Researcher: A tryptophan stands out on a strand at this site, among arginine-rich surroundings. The target is an inner membrane component of T3SS domain-containing protein from Saccharopolyspora, and the binder is a 64-residue minibinder that meets it with two helices.

Target sequence: MDQVGVTAAPLHELIPEPRGAVGDMRLVISRGPAVGAEFGISAALTLVGRHRDCDIVIDDVTVSRCHAELAVRNGRCALVDGGSLNGTYVNRRSVESAELADGDEIWIGKMRFTFRTGDVEAGGIATKR

Starting binder: SNMSKREIKDELFAIGMEQIIEEVMREVKARLAGTGATEEEYADAVQQLLHVRIEELKAALAAL

Predicted complex (target, then binder):
């Protein structure tokens, strides 16, 4: 029997991201629209910006078209400013590039993210309460 | 612990950035209202004014 008003759930809720190794890297929106949304980081290069061809698209006029890049090498992630007009910030300091650590605060325009790594929690998904 | 001068400036920068973003967004929206500006024109205007205001904030903090 189908649920009233809902015919499908978002795919990420039905099929969790593959998680077999320590360091499942992701950006978590911590301020602004869509707080709590996550963007997985698994490719060697992830483009971040306002342009619709970016891998992480931030549709906000405070963000440069090609604002920043996330570069993954040997299980580590670096955030690299892409020549943005207003800068890319890690822990409230502008950077040309920075290797990210779990819990690092990232500002791109008015958007705030937290960089997270972590294991799949046994028996369930941790919730923010 | 004694907050360093740098730590104080970083905190003031964070507060100032939020205020600047709100003000710039409001000002540019008002300036371009009714002009037929494209989304790219809005974004360009926002980013240009943000740049000016952020540089002013940085200069003010450097003078502390």
């Amino acid at each position: 029997m189908d649920q009233v008003g809902v015919t499908a759930a978002p795919l990420h809720e039905l099929i969790p991201e593959p998680r077999g190794a320590v360091g499942d890297m992701r950006l978590v929106i911590s301020r602004g629209p869509a707080v709590g949304a996550e963007f997985g980081i698994s490719a060697a290069l992830t483009l971040v910006g306002r342009h619709r061809d970016c891998d992480i698209v931030i549709d906000d006029v405070t963000v440069s078209r090609c604002h920043a890049e996330l570069a993954v090498r040997n299980g580590r992630c670096a955030l690299v400013d892409g020549g943005s007009l207003n800068g890319t910030y890690v822990n409230r300091r502008s950077v040309e590039s920075a290797e990210l650590a779990d819990g690092d605060e990232i500002w791109i325009g008015k958007m705030r993210f937290t960089f997270r790594t972590g294991d799949v929690e046994a028996g369930g998904i941790a919730t923010k309460r | 612990s004694n907050m360093s001068k740098r730590e104080i400036k970083d905190e003031l920068f964070a507060i100032g950035m939020e205020q600047i973003i709100e003000e710039v967004m409001r000002e540019v929206k008002a300036r371009l209202a009714g002009t037929g500006a494209t989304e790219e024109e809005y974004a360009d205007a926002v980013q240009q004014l943000l740049h000016v205001r952020i540089e002013e904030l940085k200069a003010a903090l450097a003078a502390l």

Modeller: Every structure and binding outcome here comes from prediction rather than measurement.

Researcher: The first mutant changes binder Glu18 to Leu and Ala43 to Gly. Glu18, on helix 1, forms salt bridges with target Arg31 and Arg112; Ala43, on helix 2, rests against target Val61. Is it likely to gain or lose affinity?

Modeller: Likely to lose a great deal. No reliable bound arrangement emerges. Losing the charge pairs or loosening the helix with glycine could each contribute.

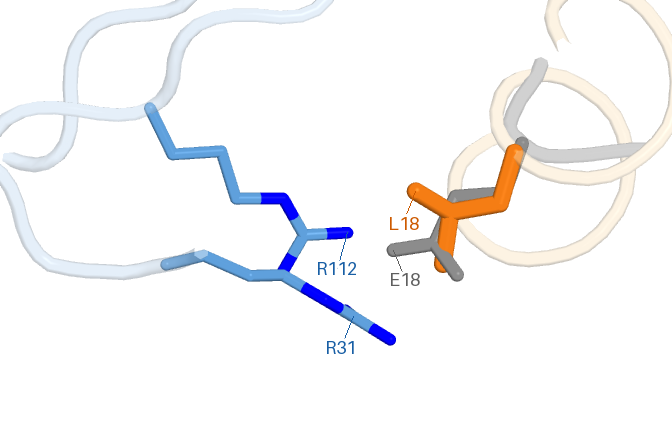
Binder Glu18 to Leu beside target Arg31 and Arg112, with the old side chain gray, the new one orange and target residues blue. Throughout, dashed lines are the polar contacts of just the one model drawn; some don't hold up in repeat predictions, and the text doesn't count them.

Researcher: Which direction does binding move with Asp10 to Asn and Ala43 to Lys? Asp10, on helix 1, pairs with target Arg93, and Ala43 meets target Val61.

Modeller: Sharply downward in the prediction, with the binder's placement uncertain. Asparagine cannot form a salt bridge, and lysine may crowd alanine's space, but their effects cannot be separated.

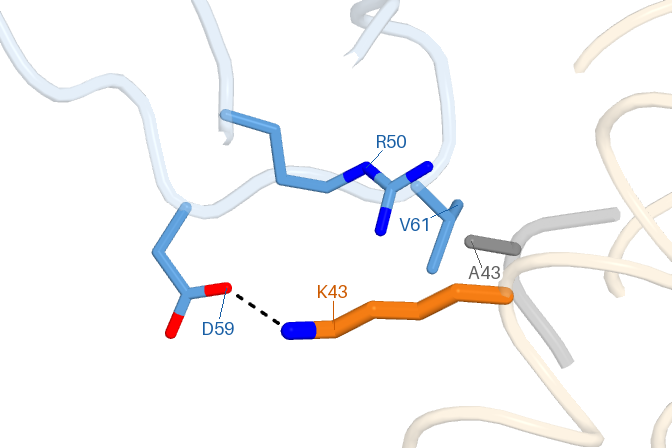
Binder Ala43 to Lys near target Arg50, Asp59 and Val61.

Researcher: Leu50, on helix 2, lies against target Thr62 and Asn86. Does Leu50 to Met give the target a stronger partner?

Modeller: Yes, a stronger predicted partner, and this becomes the working design. Met50 keeps both contacts, and binder Gln47 now also touches target Thr62. Unbranched, flexible methionine probably settles more easily between these two loops.

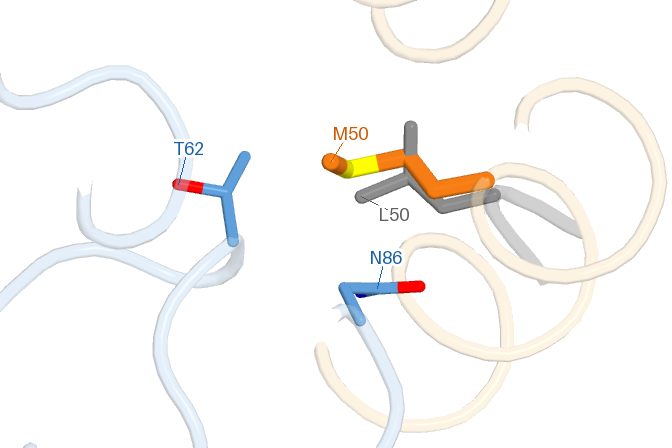
Binder Leu50 to Met with target Thr62 and Asn86.

Researcher: What's the verdict on Ile21 to Val with Met50 to Ala? Ile21, on helix 1, leans on target Lys110, while Met50 spans target Thr62 and Asn86.

Modeller: Very unfavourable, with much weaker expected binding and no dependable pose. Both mutations shorten nonpolar side chains, which plausibly leaves gaps in the interface.

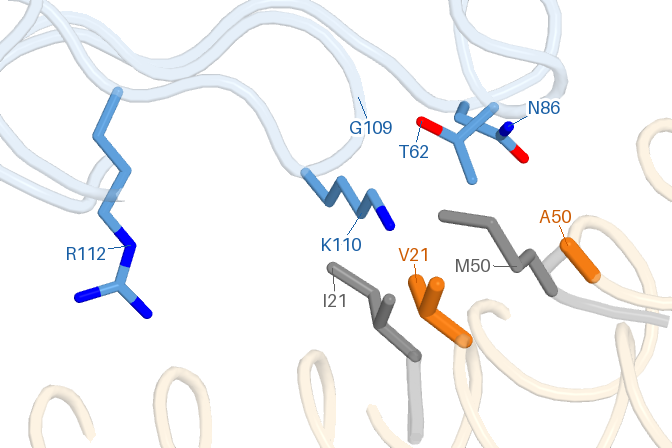
Binder Ile21 to Val and Met50 to Ala near target Thr62, Asn86 and Lys110.

Researcher: Glu11, on helix 1, pairs with target Arg92, while Glu39, on helix 2, sits near the similarly charged target Asp59. Assess Glu11 to Ile with Glu39 to Gln.

Modeller: Likely to lose affinity. Ile11 only grazes target Arg92, and Gln39 just brushes target Val61. Losing the polar contact at 11 may outweigh any relief from repulsion at 39.

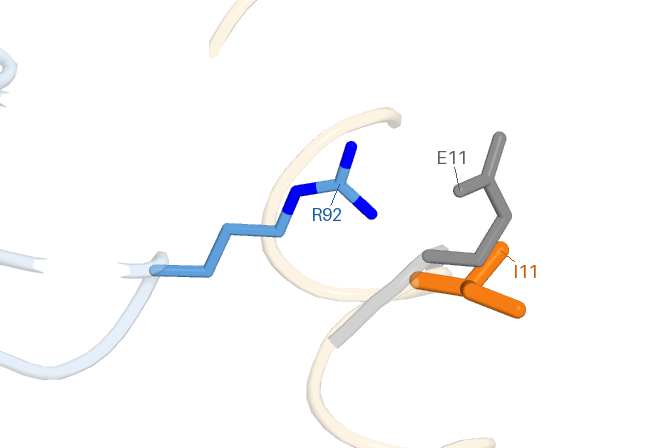
Binder Glu11 to Ile beside target Arg92.

Researcher: Ala14, on helix 1, nestles against target Arg92 and Trp107, and in the working design Glu18 bridges only to target Arg31. Which way does binding move with Ala14 to Gly and Glu18 to Gln?

Modeller: Nowhere; predicted binding stays about flat, so the working design stands. Gly14 hardly reaches its two neighbours, and Gln18 skims target Arg112. The thinner contacts don't explain the tolerance, though it suggests the charge at 18 is dispensable here.

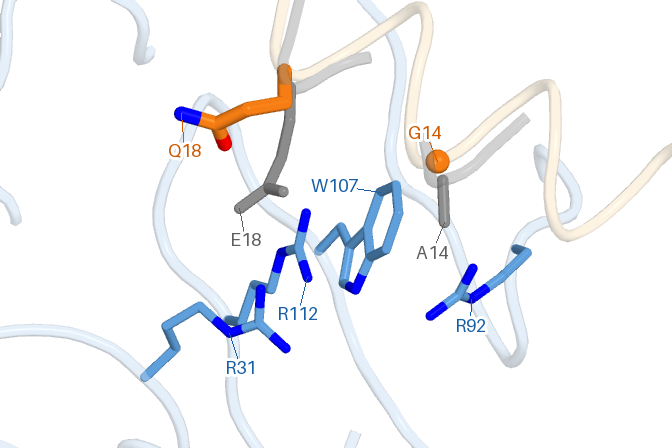
Binder Ala14 to Gly and Glu18 to Gln with target Arg31, Arg92, Trp107 and Arg112.

Researcher: Arg6, on helix 1, lies against target Arg93 despite their like charges, and Ile21 touches target Lys110. Do Arg6 to Glu and Ile21 to Trp make a stronger partner?

Modeller: No, a weaker one, as modelled. Glu6 scarcely meets Arg93, while Trp21 spreads over target Trp107, Gly109 and Lys110. The contacts give no clear cause; the large ring may fit awkwardly despite touching more.

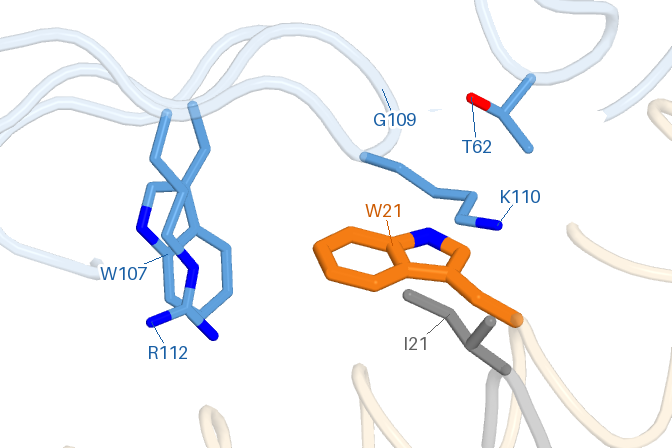
Binder Ile21 to Trp near target Trp107, Gly109 and Lys110.

Researcher: Met17, on helix 1, rests on target Trp107. What's the verdict on Met17 to Val?

Modeller: Unfavourable, with weaker computed binding. Val17 has no consistent target contact. Binder Ile54 also loses touch with target Asn86, although binder Gln47 gains a backbone hydrogen bond there. Valine is probably too short to reach the tryptophan, and its branching suits helices less well.

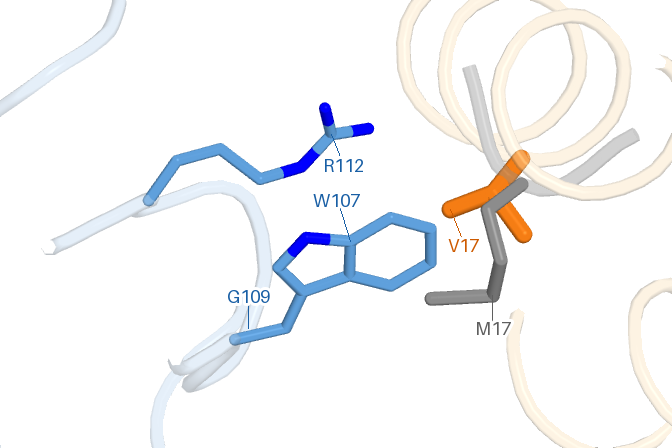
Binder Met17 to Val near target Trp107, Gly109 and Arg112.

Researcher: Glu18 still pairs with target Arg31, and Glu39 still faces target Asp59. Is Glu18 to Asp with Glu39 to Arg likely to gain or lose affinity?

Modeller: Likely to gain, and both mutations enter the working design. Asp18 bridges to target Arg31 and Arg112, and Arg39 pairs with target Asp59. The shorter acid may sit better between the arginines, while the charge reversal turns repulsion into attraction. Either could account for the gain.

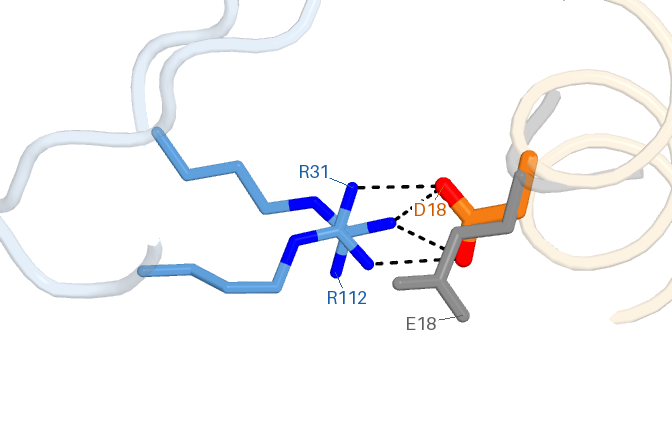
Binder Glu18 to Asp with target Arg31 and Arg112.

Researcher: Where does binding go with Arg39 to Lys and Met50 to Phe? Arg39 holds that salt bridge to target Asp59, and Met50 contacts target Thr62 and Asn86.

Modeller: Steeply downward, by prediction, with no trustworthy pose to inspect. Lysine keeps the charge, so I suspect the rigid ring fits poorly between the loops, but lysine's shorter reach could matter too.

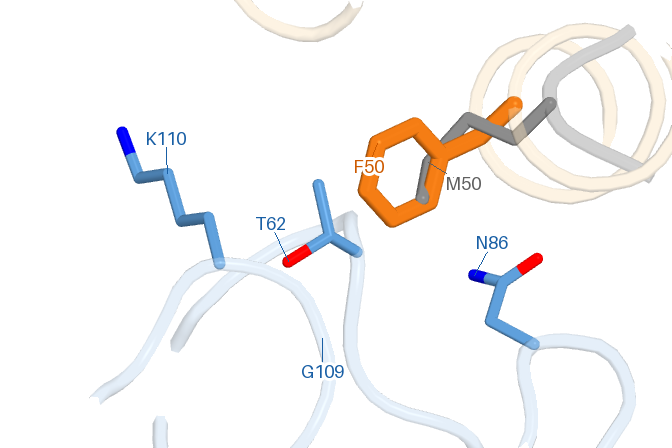
Binder Met50 to Phe near target Thr62, Asn86, Gly109 and Lys110.

Researcher: On helix 2, Glu40 pairs with target Arg50 and Arg65, while Glu55 makes no lasting target contact. Do Glu40 to Asp and Glu55 to Thr give a stronger partner than the working design?

Modeller: Yes, a stronger one is predicted, and both carry forward. Asp40 retains both salt bridges, and Thr55 stays off the interface. A shorter acid might lose less freedom on binding, but the unchanged contacts don't reveal which mutation helps.

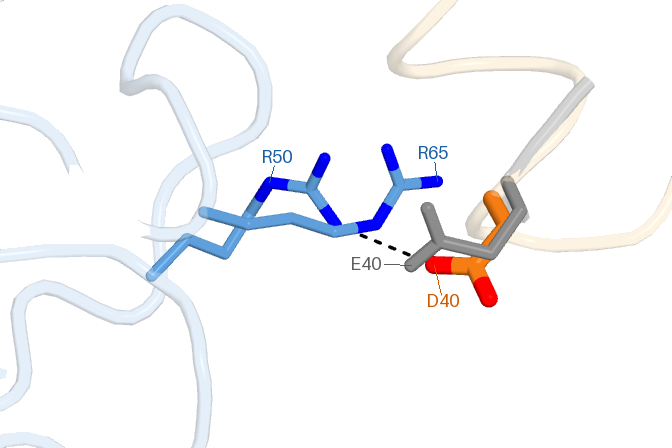
Binder Glu40 to Asp with target Arg50 and Arg65.

Researcher: Phe13, on helix 1, now lies against target Tyr89 and Trp107, with Met50 still on target Thr62 and Asn86. What's the verdict on Phe13 to Gln and Met50 to Asn?

Modeller: Strongly unfavourable for predicted binding, and the binder finds no convincing placement. Polar amides probably cannot replace the packing these larger nonpolar side chains supply, though neither mutation is isolated.

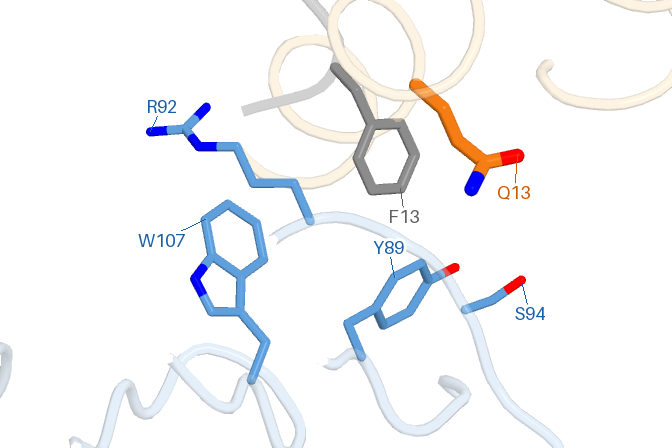
Binder Phe13 to Gln near target Tyr89, Arg92, Ser94 and Trp107.

Researcher: Val24, on helix 1, has no regular target contact, and Tyr42, on helix 2, touches target Val61. Assess Val24 to Ala with Tyr42 to Glu.

Modeller: Likely to gain affinity, so both join the working design. Ala24 remains off the interface, Glu42 still meets Val61, and binder Met25 regains a contact with target Thr62 that the starting design has. Both new residues favour helices and may let the binder settle differently, but that is an inference.

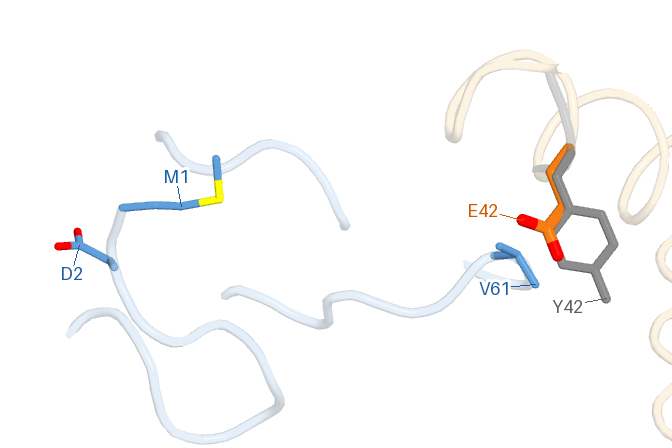
Binder Tyr42 to Glu with target Met1, Asp2 and Val61.

Researcher: Asp18 bridges target Arg31 and Arg112, and Ala43 now sits against target Arg50 and Val61. Which direction does binding take with Asp18 to Phe and Ala43 to Ile?

Modeller: Far downward, as computed. Phe18 trades the salt bridges for contact with target Trp107 and Lys110. Ile43 keeps its neighbours, but binder Asp40 loses both salt bridges, and binder Arg39 loses a hydrogen bond to the backbone of target Asp59. Extra bulk at 43 may push that stretch away, compounding the loss at 18.

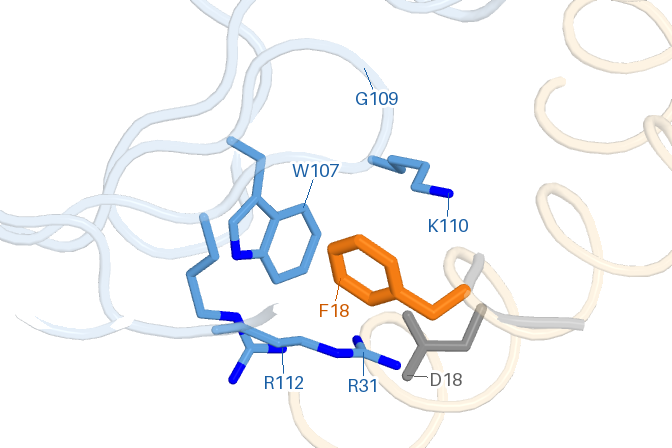
Binder Asp18 to Phe near target Arg31, Trp107, Lys110 and Arg112.

Researcher: Glu11 pairs with target Arg92, and Phe13 contacts target Tyr89 and Trp107. Do Glu11 to Leu and Phe13 to Val offer a stronger partner?

Modeller: No, a much weaker one is expected. Leu11 has no stable hold on the target, Val13 only brushes Tyr89, and binder Asp10 loses its salt bridge with target Arg93. Removing a polar contact and an aromatic ring together seems to loosen this part of helix 1.

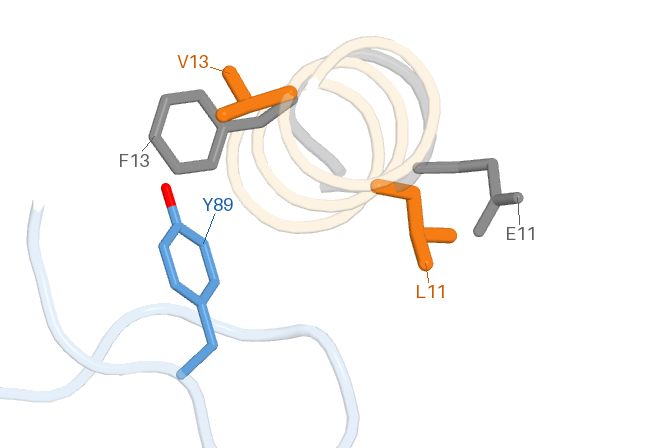
Binder Phe13 to Val and Glu11 to Leu with target Tyr89, the old binder laid onto the new pose.

Researcher: What's the verdict on Glu11 to Gln and Ala14 to Lys? Glu11 has its salt bridge to target Arg92, and Ala14 touches target Arg92 and Trp107.

Modeller: Neutral. Predicted binding is about unchanged, and neither mutation is kept. Gln11 hydrogen-bonds to Arg92, while Lys14 keeps alanine's neighbours despite approaching the positive target Arg112. A hydrogen bond may be enough at 11, something isoleucine and leucine cannot offer.

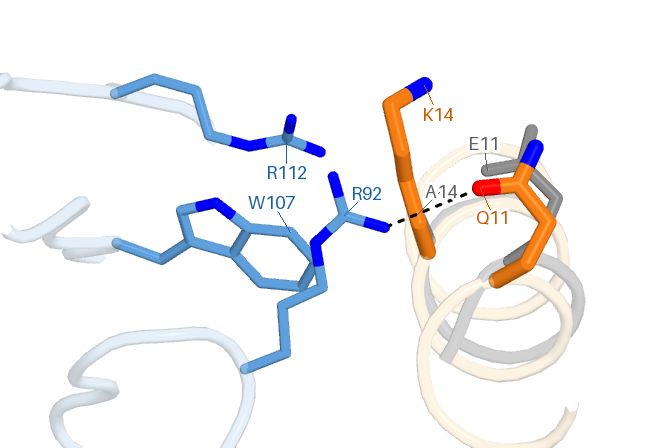
Binder Ala14 to Lys and Glu11 to Gln with target Arg92, Trp107 and Arg112.

Researcher: Which design is best overall?

Modeller: The one combining Glu18 to Asp, Val24 to Ala, Glu39 to Arg, Glu40 to Asp, Tyr42 to Glu, Leu50 to Met and Glu55 to Thr. It is predicted to bind far better than the start, with a confidently modelled interface.

Final binder: SNMSKREIKDELFAIGMDQIIEEAMREVKARLAGTGATRDEEADAVQQLMHVRITELKAALAAL

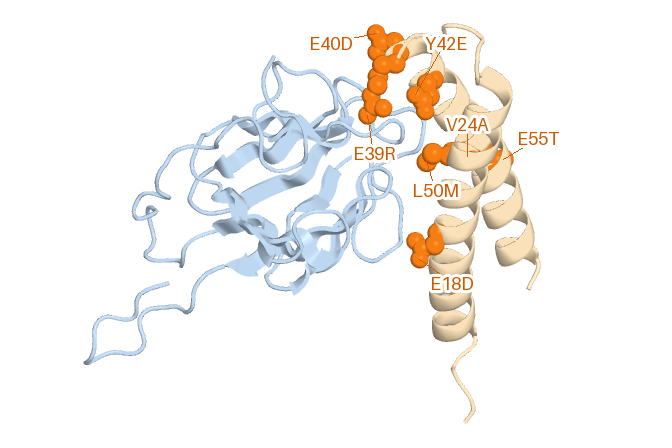
The final complex, with the target pale blue, the binder pale orange and side chains that differ from the start as orange spheres.

Researcher: What does this target want from a binder?

Modeller: The predictions favour nonpolar packing flanked by complementary charges. Aromatic Phe13 and long Met17 on the binder cover target Tyr89 and Trp107, medium-sized Ile21 meets target Lys110, flexible Met50 fits target Thr62 and Asn86, and small Ala43 lies against target Val61. Binder Gln47, never varied, hydrogen-bonds along the target loop from Val61 to Ser64.

Around these, the favoured design places acids at binder positions 10, 18 and 40 against target arginines, an acid or amide at 11 against target Arg92, and arginine at 39 against target Asp59. Binder position 14 appears tolerant.

The predictions argue against valine at binder position 17. Less certainly, because these mutations come in pairs, they also disfavour nonpolar residues at 11 or 18, losing the ring at 13, resizing 21 or 43, and small, polar or aromatic replacements for Met50.